Q: What is the target, and where does the binder sit?

A: It is Os08g0218700/LOC_Os08g12160, an uncharacterized rice protein. The binder, an antibody Fv, covers a mostly helical surface that mixes aromatic and charged side chains. All structures and outcomes here come from computation, not from experiment.

Q: I have these sequences, each numbered sequentially rather than by an antibody scheme.

Target: AKEEKPVVVLPPAAAPGEAPSADAAAFVRSCCDTALQADRDGSSFCYYHLLPYAAFFEGNQVKVAEVAATILSTNLWVYVDQLRKVQGGAGKGDPNLNACVDDFSVAAGENITREALQSLGRLAAAGNGKRSKEDLENAQKWIKGVEKPYNGGIGKASGCEIGYLFTYSDDLPAQKTLGYTFDTASSLINHIKL

Starting binder: VH: EVQLVQSGAEVKKPGASVKVSCKASGYTFSDYEIHWVRQAPGQGLEWIGWINPSSGNTYYNEKFQGRATLTADTSTSTAYLELSSLRSEDTAVYYCARHSIIEVWHFDYWGQGTLVTVSS VL: DIVMTQSPDSLAVSLGERATINCKSSKSVLYSEWNKNYLAWYQQKPGQPPKLLIYWASTRESGVPDRFSGSGSGTDFTLTISSLQAEDVAVYYCQQYWRYPTFGQGTKVEIK

Structure prediction before any mutation:
Amino acid sequence: AKEEKPVVVLPPAAAPGEAPSADAAAFVRSCCDTALQADRDGSSFCYYHLLPYAAFFEGNQVKVAEVAATILSTNLWVYVDQLRKVQGGAGKGDPNLNACVDDFSVAAGENITREALQSLGRLAAAGNGKRSKEDLENAQKWIKGVEKPYNGGIGKASGCEIGYLFTYSDDLPAQKTLGYTFDTASSLINHIKL
Amino acid sequence: EVQLVQSGAEVKKPGASVKVSCKASGYTFSDYEIHWVRQAPGQGLEWIGWINPSSGNTYYNEKFQGRATLTADTSTSTAYLELSSLRSEDTAVYYCARHSIIEVWHFDYWGQGTLVTVSS
Amino acid sequence: DIVMTQSPDSLAVSLGERATINCKSSKSVLYSEWNKNYLAWYQQKPGQPPKLLIYWASTRESGVPDRFSGSGSGTDFTLTISSLQAEDVAVYYCQQYWRYPTFGQGTKVEIK
């Protein structure tokens, strides 16, 4: 079976209690407010999620999106692992849980995730006006794929109803922030300028 | 400018059924669950359940299982609560409510409430 | 189910004085990885629906006056009204959203 965890590397986070420079913090705030301005709750979570990495960004909005995407991919992998553990235990035989495991396993797929993160890495390395449209489209395609299990619980594309998973809340801690991490990554990717 | 507008007050006899509507506007109706909460006179808030308007999936507080039916009509952006086999204890104001984020169910938006009175 | 218990059931406070309302949950609602408590506070005036005041235990909803503040973590939470105004006469409810929603029984605040 292909169960190897994707290698996903975040840059060093600030130590607990270390404050980023005022300029670095302001940059993170600006990126989050621009991408999520209509959603004050989402913009606030964007800022808190990304602030520990502020020193890494160096004024590069694509690095902000890259880190947000890396956090999302890690959270998805952890979530799928949690879903599988519930499926083997307390949730054995639950057809909704089975559908959710299937849907989120596809969303967390190693190959599409690696391709998206590699595309974001190339976008971050390129200068303004030199960024590949194909690389941006690859990252956006990945975000659309991650969106499907969410919208399948709300939309009509899958059998996974996330609202039923609240029965297992104690065993699914990654679910608590999944929507916020998705919104953060999605919004930042969609605001990348070529 | 999310709005939830509910149908008017109802007076029912024990054993009857009631159907309360909740018309949504200002957002994409199918993107958010609708929750229902009731409040008996002088009492606290009691969560009834939710409906996912796009799938029709529902979940009910055990207390209401078998008597409450939640439905939604996406063509009219309207959610419905039907409560059957009414008892005097079901006299309450019934609210519909919506959250802001799919997995985060604090309720930012509430309907104005519908008083249902059950009396012999 | 997570049981939410408020205290007191009612209190009378003089205008301009501090009102304090406590809420206990039967189970921790803290998500420690992000330091977020899945707890909200609502204000309900007679004849009106509940109005969201505080979420994440301490974050004020937009438009809510500074005199309202929330604190606490895990299982023990407090809503404080620092200087009671006449328009603050209401019933206040806590609510957890760690699992399927449950509400405290409410605390009625009156002017002494």

Call the best design so far the template, and compare each mutant with it. Would heavy-chain V104M make a stronger or weaker candidate?

A: Probably weaker, the predictions suggest. Methionine lies against target Y180, which valine only grazes, but heavy-chain E103 leaves target F166, and light-chain Y31 loses its hydrogen bond to the target's P173 backbone. The longer side chain may unsettle its neighbours.

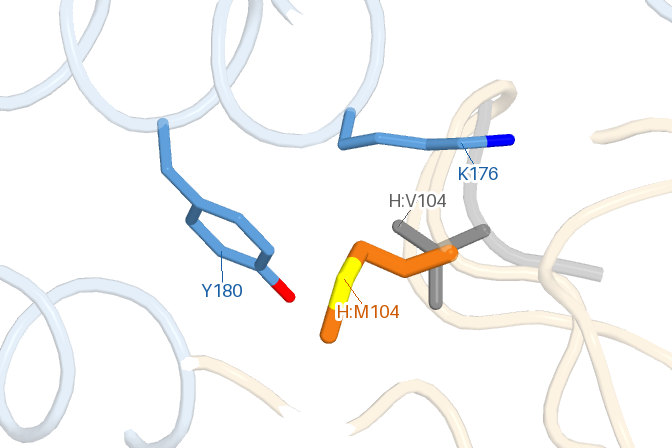
Heavy-chain V104M beside target K176 and Y180, with the old side chain gray, the new one orange and target residues blue. Dashes in these pictures mark polar contacts in a single prediction; a bond that most other predictions lack is treated as absent in the text.

Q: Does heavy-chain S55R with light-chain W98H sacrifice binding strength?

A: Yes, a great deal of predicted strength. In the template, the serine hydrogen-bonds to target E161, and the tryptophan engages target S169, D170 and K176. The mutant cannot be placed reliably, and neither replacement can be blamed alone.

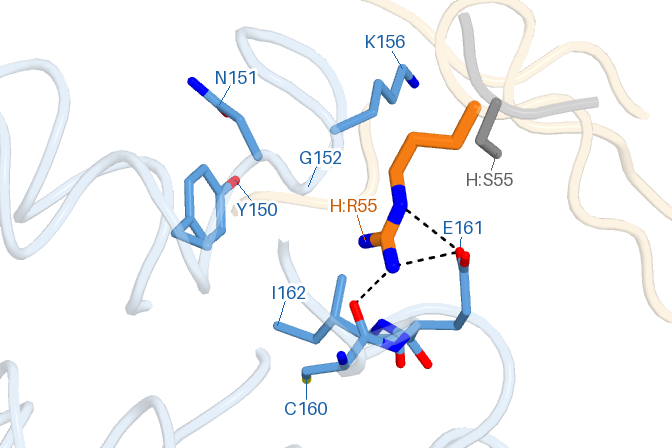
Heavy-chain S55R near target Y150, K156 and E161, with the old binder overlaid on the new pose.

Q: After heavy-chain S54D, does the binder attach better?

A: No, about as before in the model. Serine merely brushes the target, whereas aspartate rests on target G155 and hydrogen-bonds to the K156 backbone. Heavy-chain D31 gains a salt bridge to target K156, but light-chain K27 loses one to target D170, so the changes may cancel.

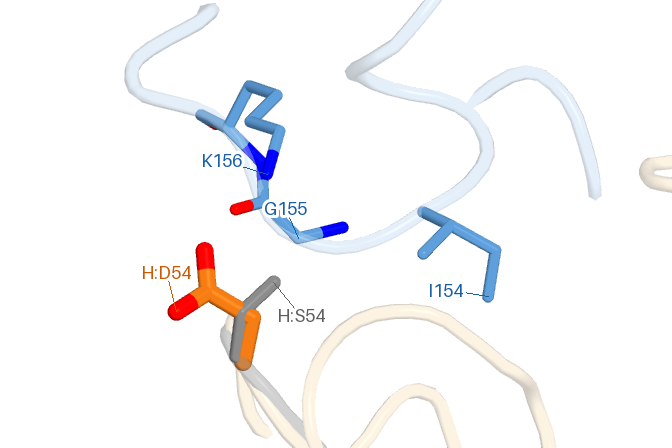
Heavy-chain S54D with target I154, G155 and K156.

Q: If the binder carried heavy-chain H106Y and light-chain W98Y, would binding get stronger?

A: Yes, it is predicted to, and this becomes the template. Heavy-chain Y106 hydrogen-bonds to target D41, where histidine has no stable partner, and light-chain E61 gains a salt bridge to target R40. Light-chain Y98 keeps tryptophan's hold on target K176 but drops the bonds to S169 and D170. Tyrosine's longer reach than histidine may help, though the replacements are not tested separately.

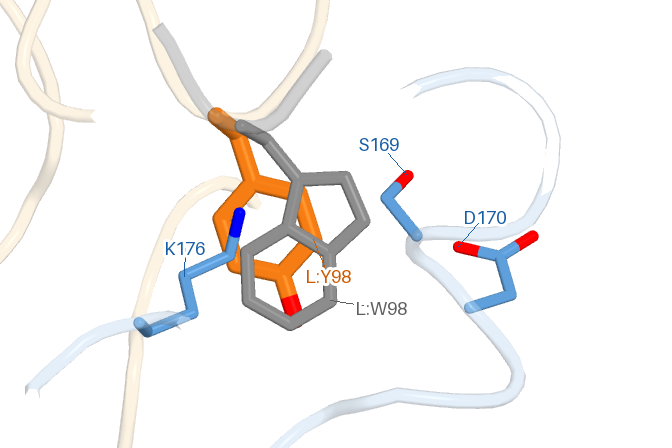
Light-chain W98Y with target S169, D170 and K176.

Q: Does heavy-chain I101N with light-chain W56K compromise recognition?

A: Yes, predicted recognition suffers badly, and no dependable pose emerges. The template's isoleucine sits against target Y180, and its tryptophan hydrogen-bonds to target D41. Lysine might seem a natural partner for that aspartate, but both replacements give up nonpolar surface, which may matter more.

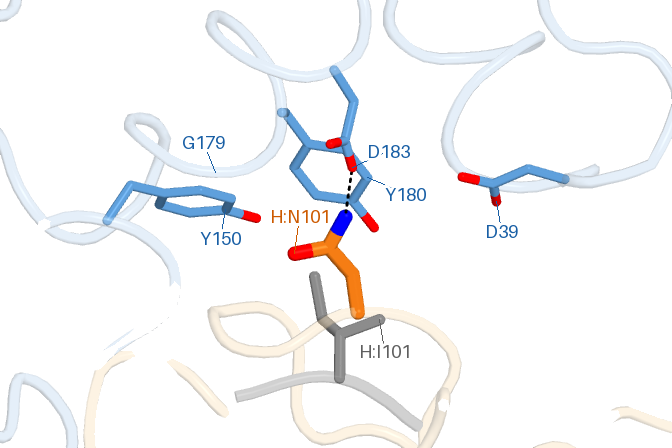
Heavy-chain I101N near target Y150, Y180 and D183.

Q: Is the binder worse than the template after heavy-chain I101Q and light-chain W34M?

A: Yes, far worse by prediction, with its placement uncertain. The isoleucine on target Y180 goes again, along with a tryptophan spanning target F45, Y48, H49, T177 and Y180. Flexible methionine probably covers that aromatic patch poorly, but either replacement could be responsible.

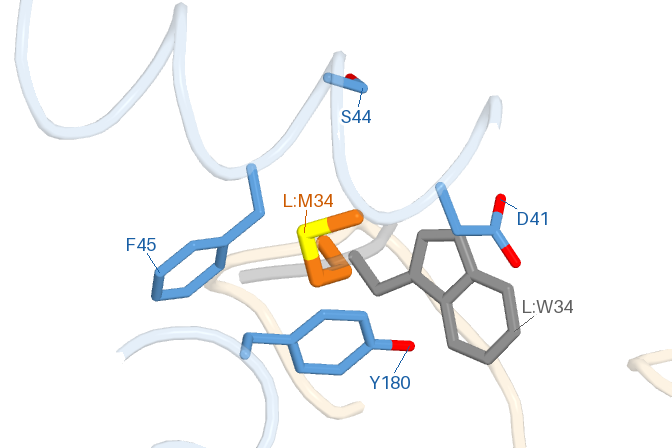
Light-chain W34M near target S44, F45 and Y180, with the old binder overlaid on the new pose.

Q: Would heavy-chain E103V with light-chain N35Y be a stronger or weaker candidate?

A: Weaker, it seems from the model. Valine keeps glutamate's contacts with target I162 and F166 but loses Q175 and the hydrogen bond to Y150, perhaps because it is too short. The asparagine skims target Y48, and tyrosine finds no lasting partner. Light-chain E61 also loses its salt bridge, so the cause is unresolved.

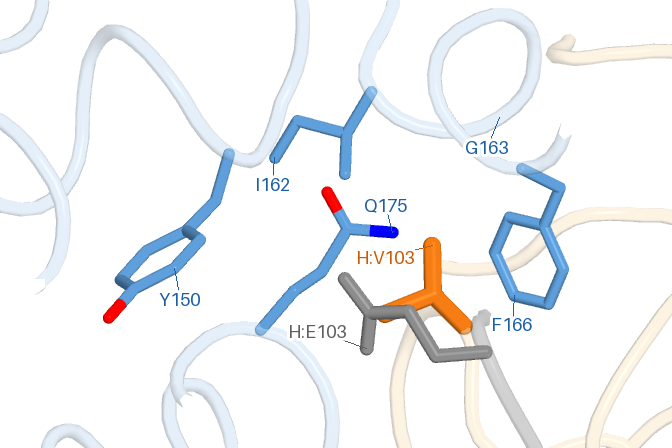
Heavy-chain E103V among target Y150, I162, F166 and Q175.

Q: Do heavy-chain E33N and I101H sacrifice binding strength?

A: No, computed strength improves, and both enter the template. Asparagine makes no steady contact but removes a negative charge near target E161. Histidine retains the packing on target Y180, adds G179 and hydrogen-bonds to D183. Less repulsion, the new bond or both could explain the gain.

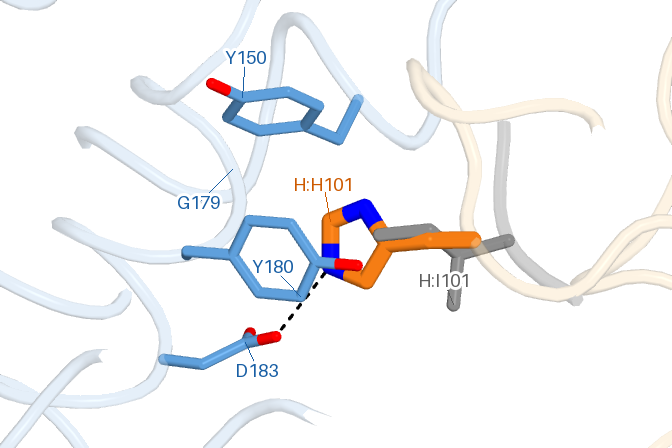
Heavy-chain I101H with target G179, Y180 and D183.

Q: Does the binder attach better after heavy-chain Y59I?

A: No, it is expected to attach slightly less well. Both residues lean on target Y164, though an aromatic ring may suit that tyrosine better. Farther away, light-chain W34 slips off target H49.

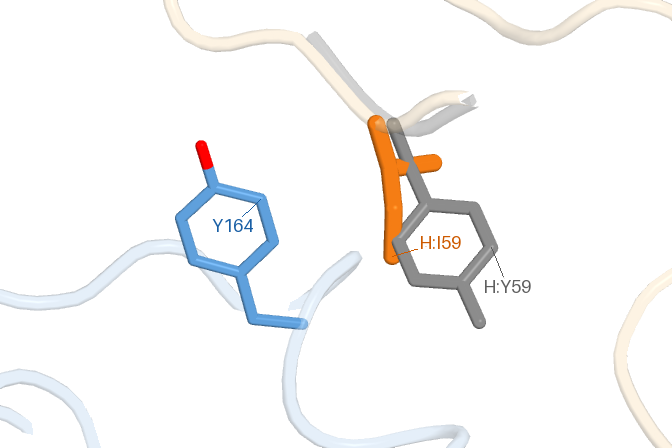
Heavy-chain Y59I beside target Y164.

Q: With heavy-chain E103M, would binding get stronger?

A: No, modelled binding stays about the same. Glutamate's hydrogen bonds to target Y150 and the G179 backbone give way to methionine's packing against target Y150, I162 and Q175, apparently an even trade.

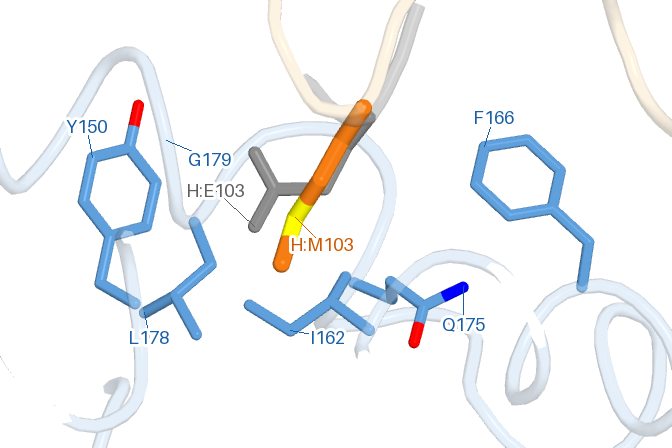
Heavy-chain E103M among target Y150, I162, Q175 and G179.

Q: Does heavy-chain E103F compromise recognition?

A: No, predicted recognition improves, making this the template. The same hydrogen bonds go, but phenylalanine nestles against target I162, L165, F166 and Q175. A large, rigid ring probably fills this mostly hydrophobic pocket better than glutamate or methionine.

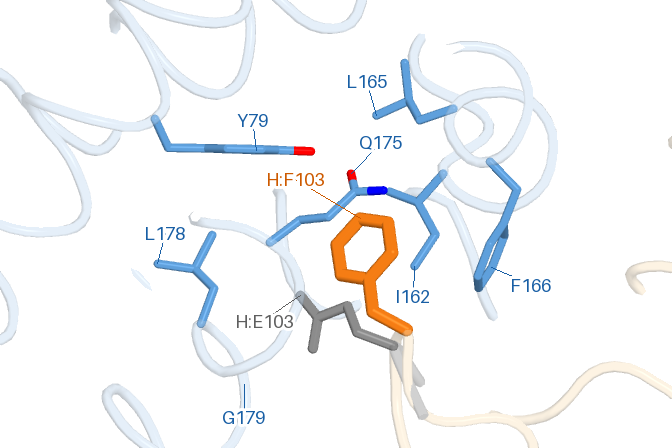
Heavy-chain E103F among target I162, L165, F166 and Q175.

Q: Is the binder worse than the template after heavy-chain T58W and F103Q?

A: Yes, it is computed to bind worse. Tryptophan preserves threonine's backbone hydrogen bond to target Y164. Glutamine still touches target I162 and F166 but not L165 or Q175, and heavy-chain W105 leaves target G163. A less well filled pocket is plausible, though the bulky new tryptophan may contribute.

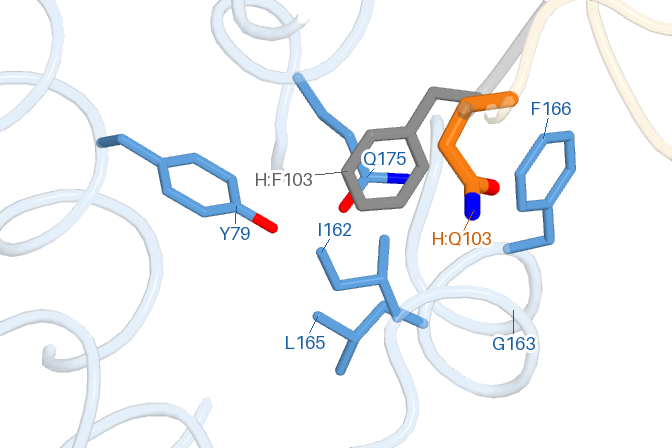
Heavy-chain F103Q among target I162, L165, F166 and Q175.

Q: Would heavy-chain N33Y make a stronger or weaker candidate?

A: Neither; the predictions look equivalent. Asparagine hardly reaches target E161, while tyrosine hydrogen-bonds to it and to the G163 backbone, and lies against target I154. Heavy-chain F103 loses target L165, but the contacts do not clearly explain the lack of gain.

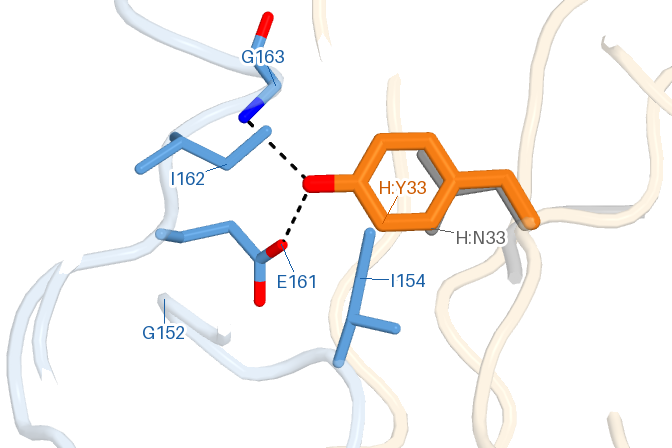
Heavy-chain N33Y with target I154, E161 and G163.

Q: Does light-chain Y100L sacrifice binding strength?

A: No, predicted strength is preserved, and the template stays as it is. Leucine loses the hydrogen bond to the target's G163 backbone but still meets target F166. New bonds from heavy-chain N52 and S54 to the target's I154 backbone may compensate.

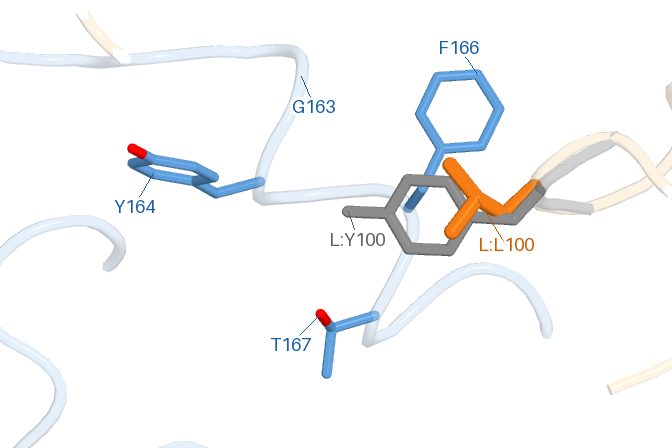
Light-chain Y100L with target G163, Y164 and F166.

Q: Which design is best overall?

A: The one carrying heavy-chain E33N, I101H, E103F and H106Y with light-chain W98Y. It is predicted to bind far better than the start, with a confidently modelled interface.

Its sequence: VH: EVQLVQSGAEVKKPGASVKVSCKASGYTFSDYNIHWVRQAPGQGLEWIGWINPSSGNTYYNEKFQGRATLTADTSTSTAYLELSSLRSEDTAVYYCARHSHIFVWYFDYWGQGTLVTVSS VL: DIVMTQSPDSLAVSLGERATINCKSSKSVLYSEWNKNYLAWYQQKPGQPPKLLIYWASTRESGVPDRFSGSGSGTDFTLTISSLQAEDVAVYYCQQYYRYPTFGQGTKVEIK

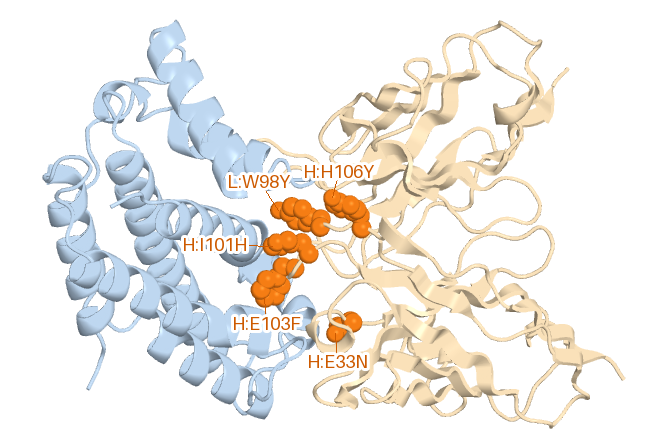
The whole final complex, with the target pale blue, the binder pale orange and side chains that differ from the start as orange spheres.

Q: What does this target want from a binder?

A: The predictions favor rings in the third heavy-chain loop. The clearest case is phenylalanine at 103, against target I162, L165 and F166. Heavy-chain H101 and Y106 offer hydrogen bonds to target D183 and D41, although each is supported only as half of a pair. The same caveat applies to a neutral residue at heavy-chain 33, near target E161.

Around that core, the models keep small polar side chains at heavy-chain 52, 55 and 57 for target E161, and aromatics at heavy-chain 50 and 59 for target Y164. Light-chain W34 and W56 cover target Y180, light-chain tyrosines surround target K176, and light-chain E61 and R99 pair with target R40 and D170.

The predictions most disfavor pairing an amide at heavy-chain 101 with the loss of either of those tryptophans, or arginine at heavy-chain 55 with histidine at light-chain 98. Extra contacts alone, as at heavy-chain 33 and 54, bring no expected gain.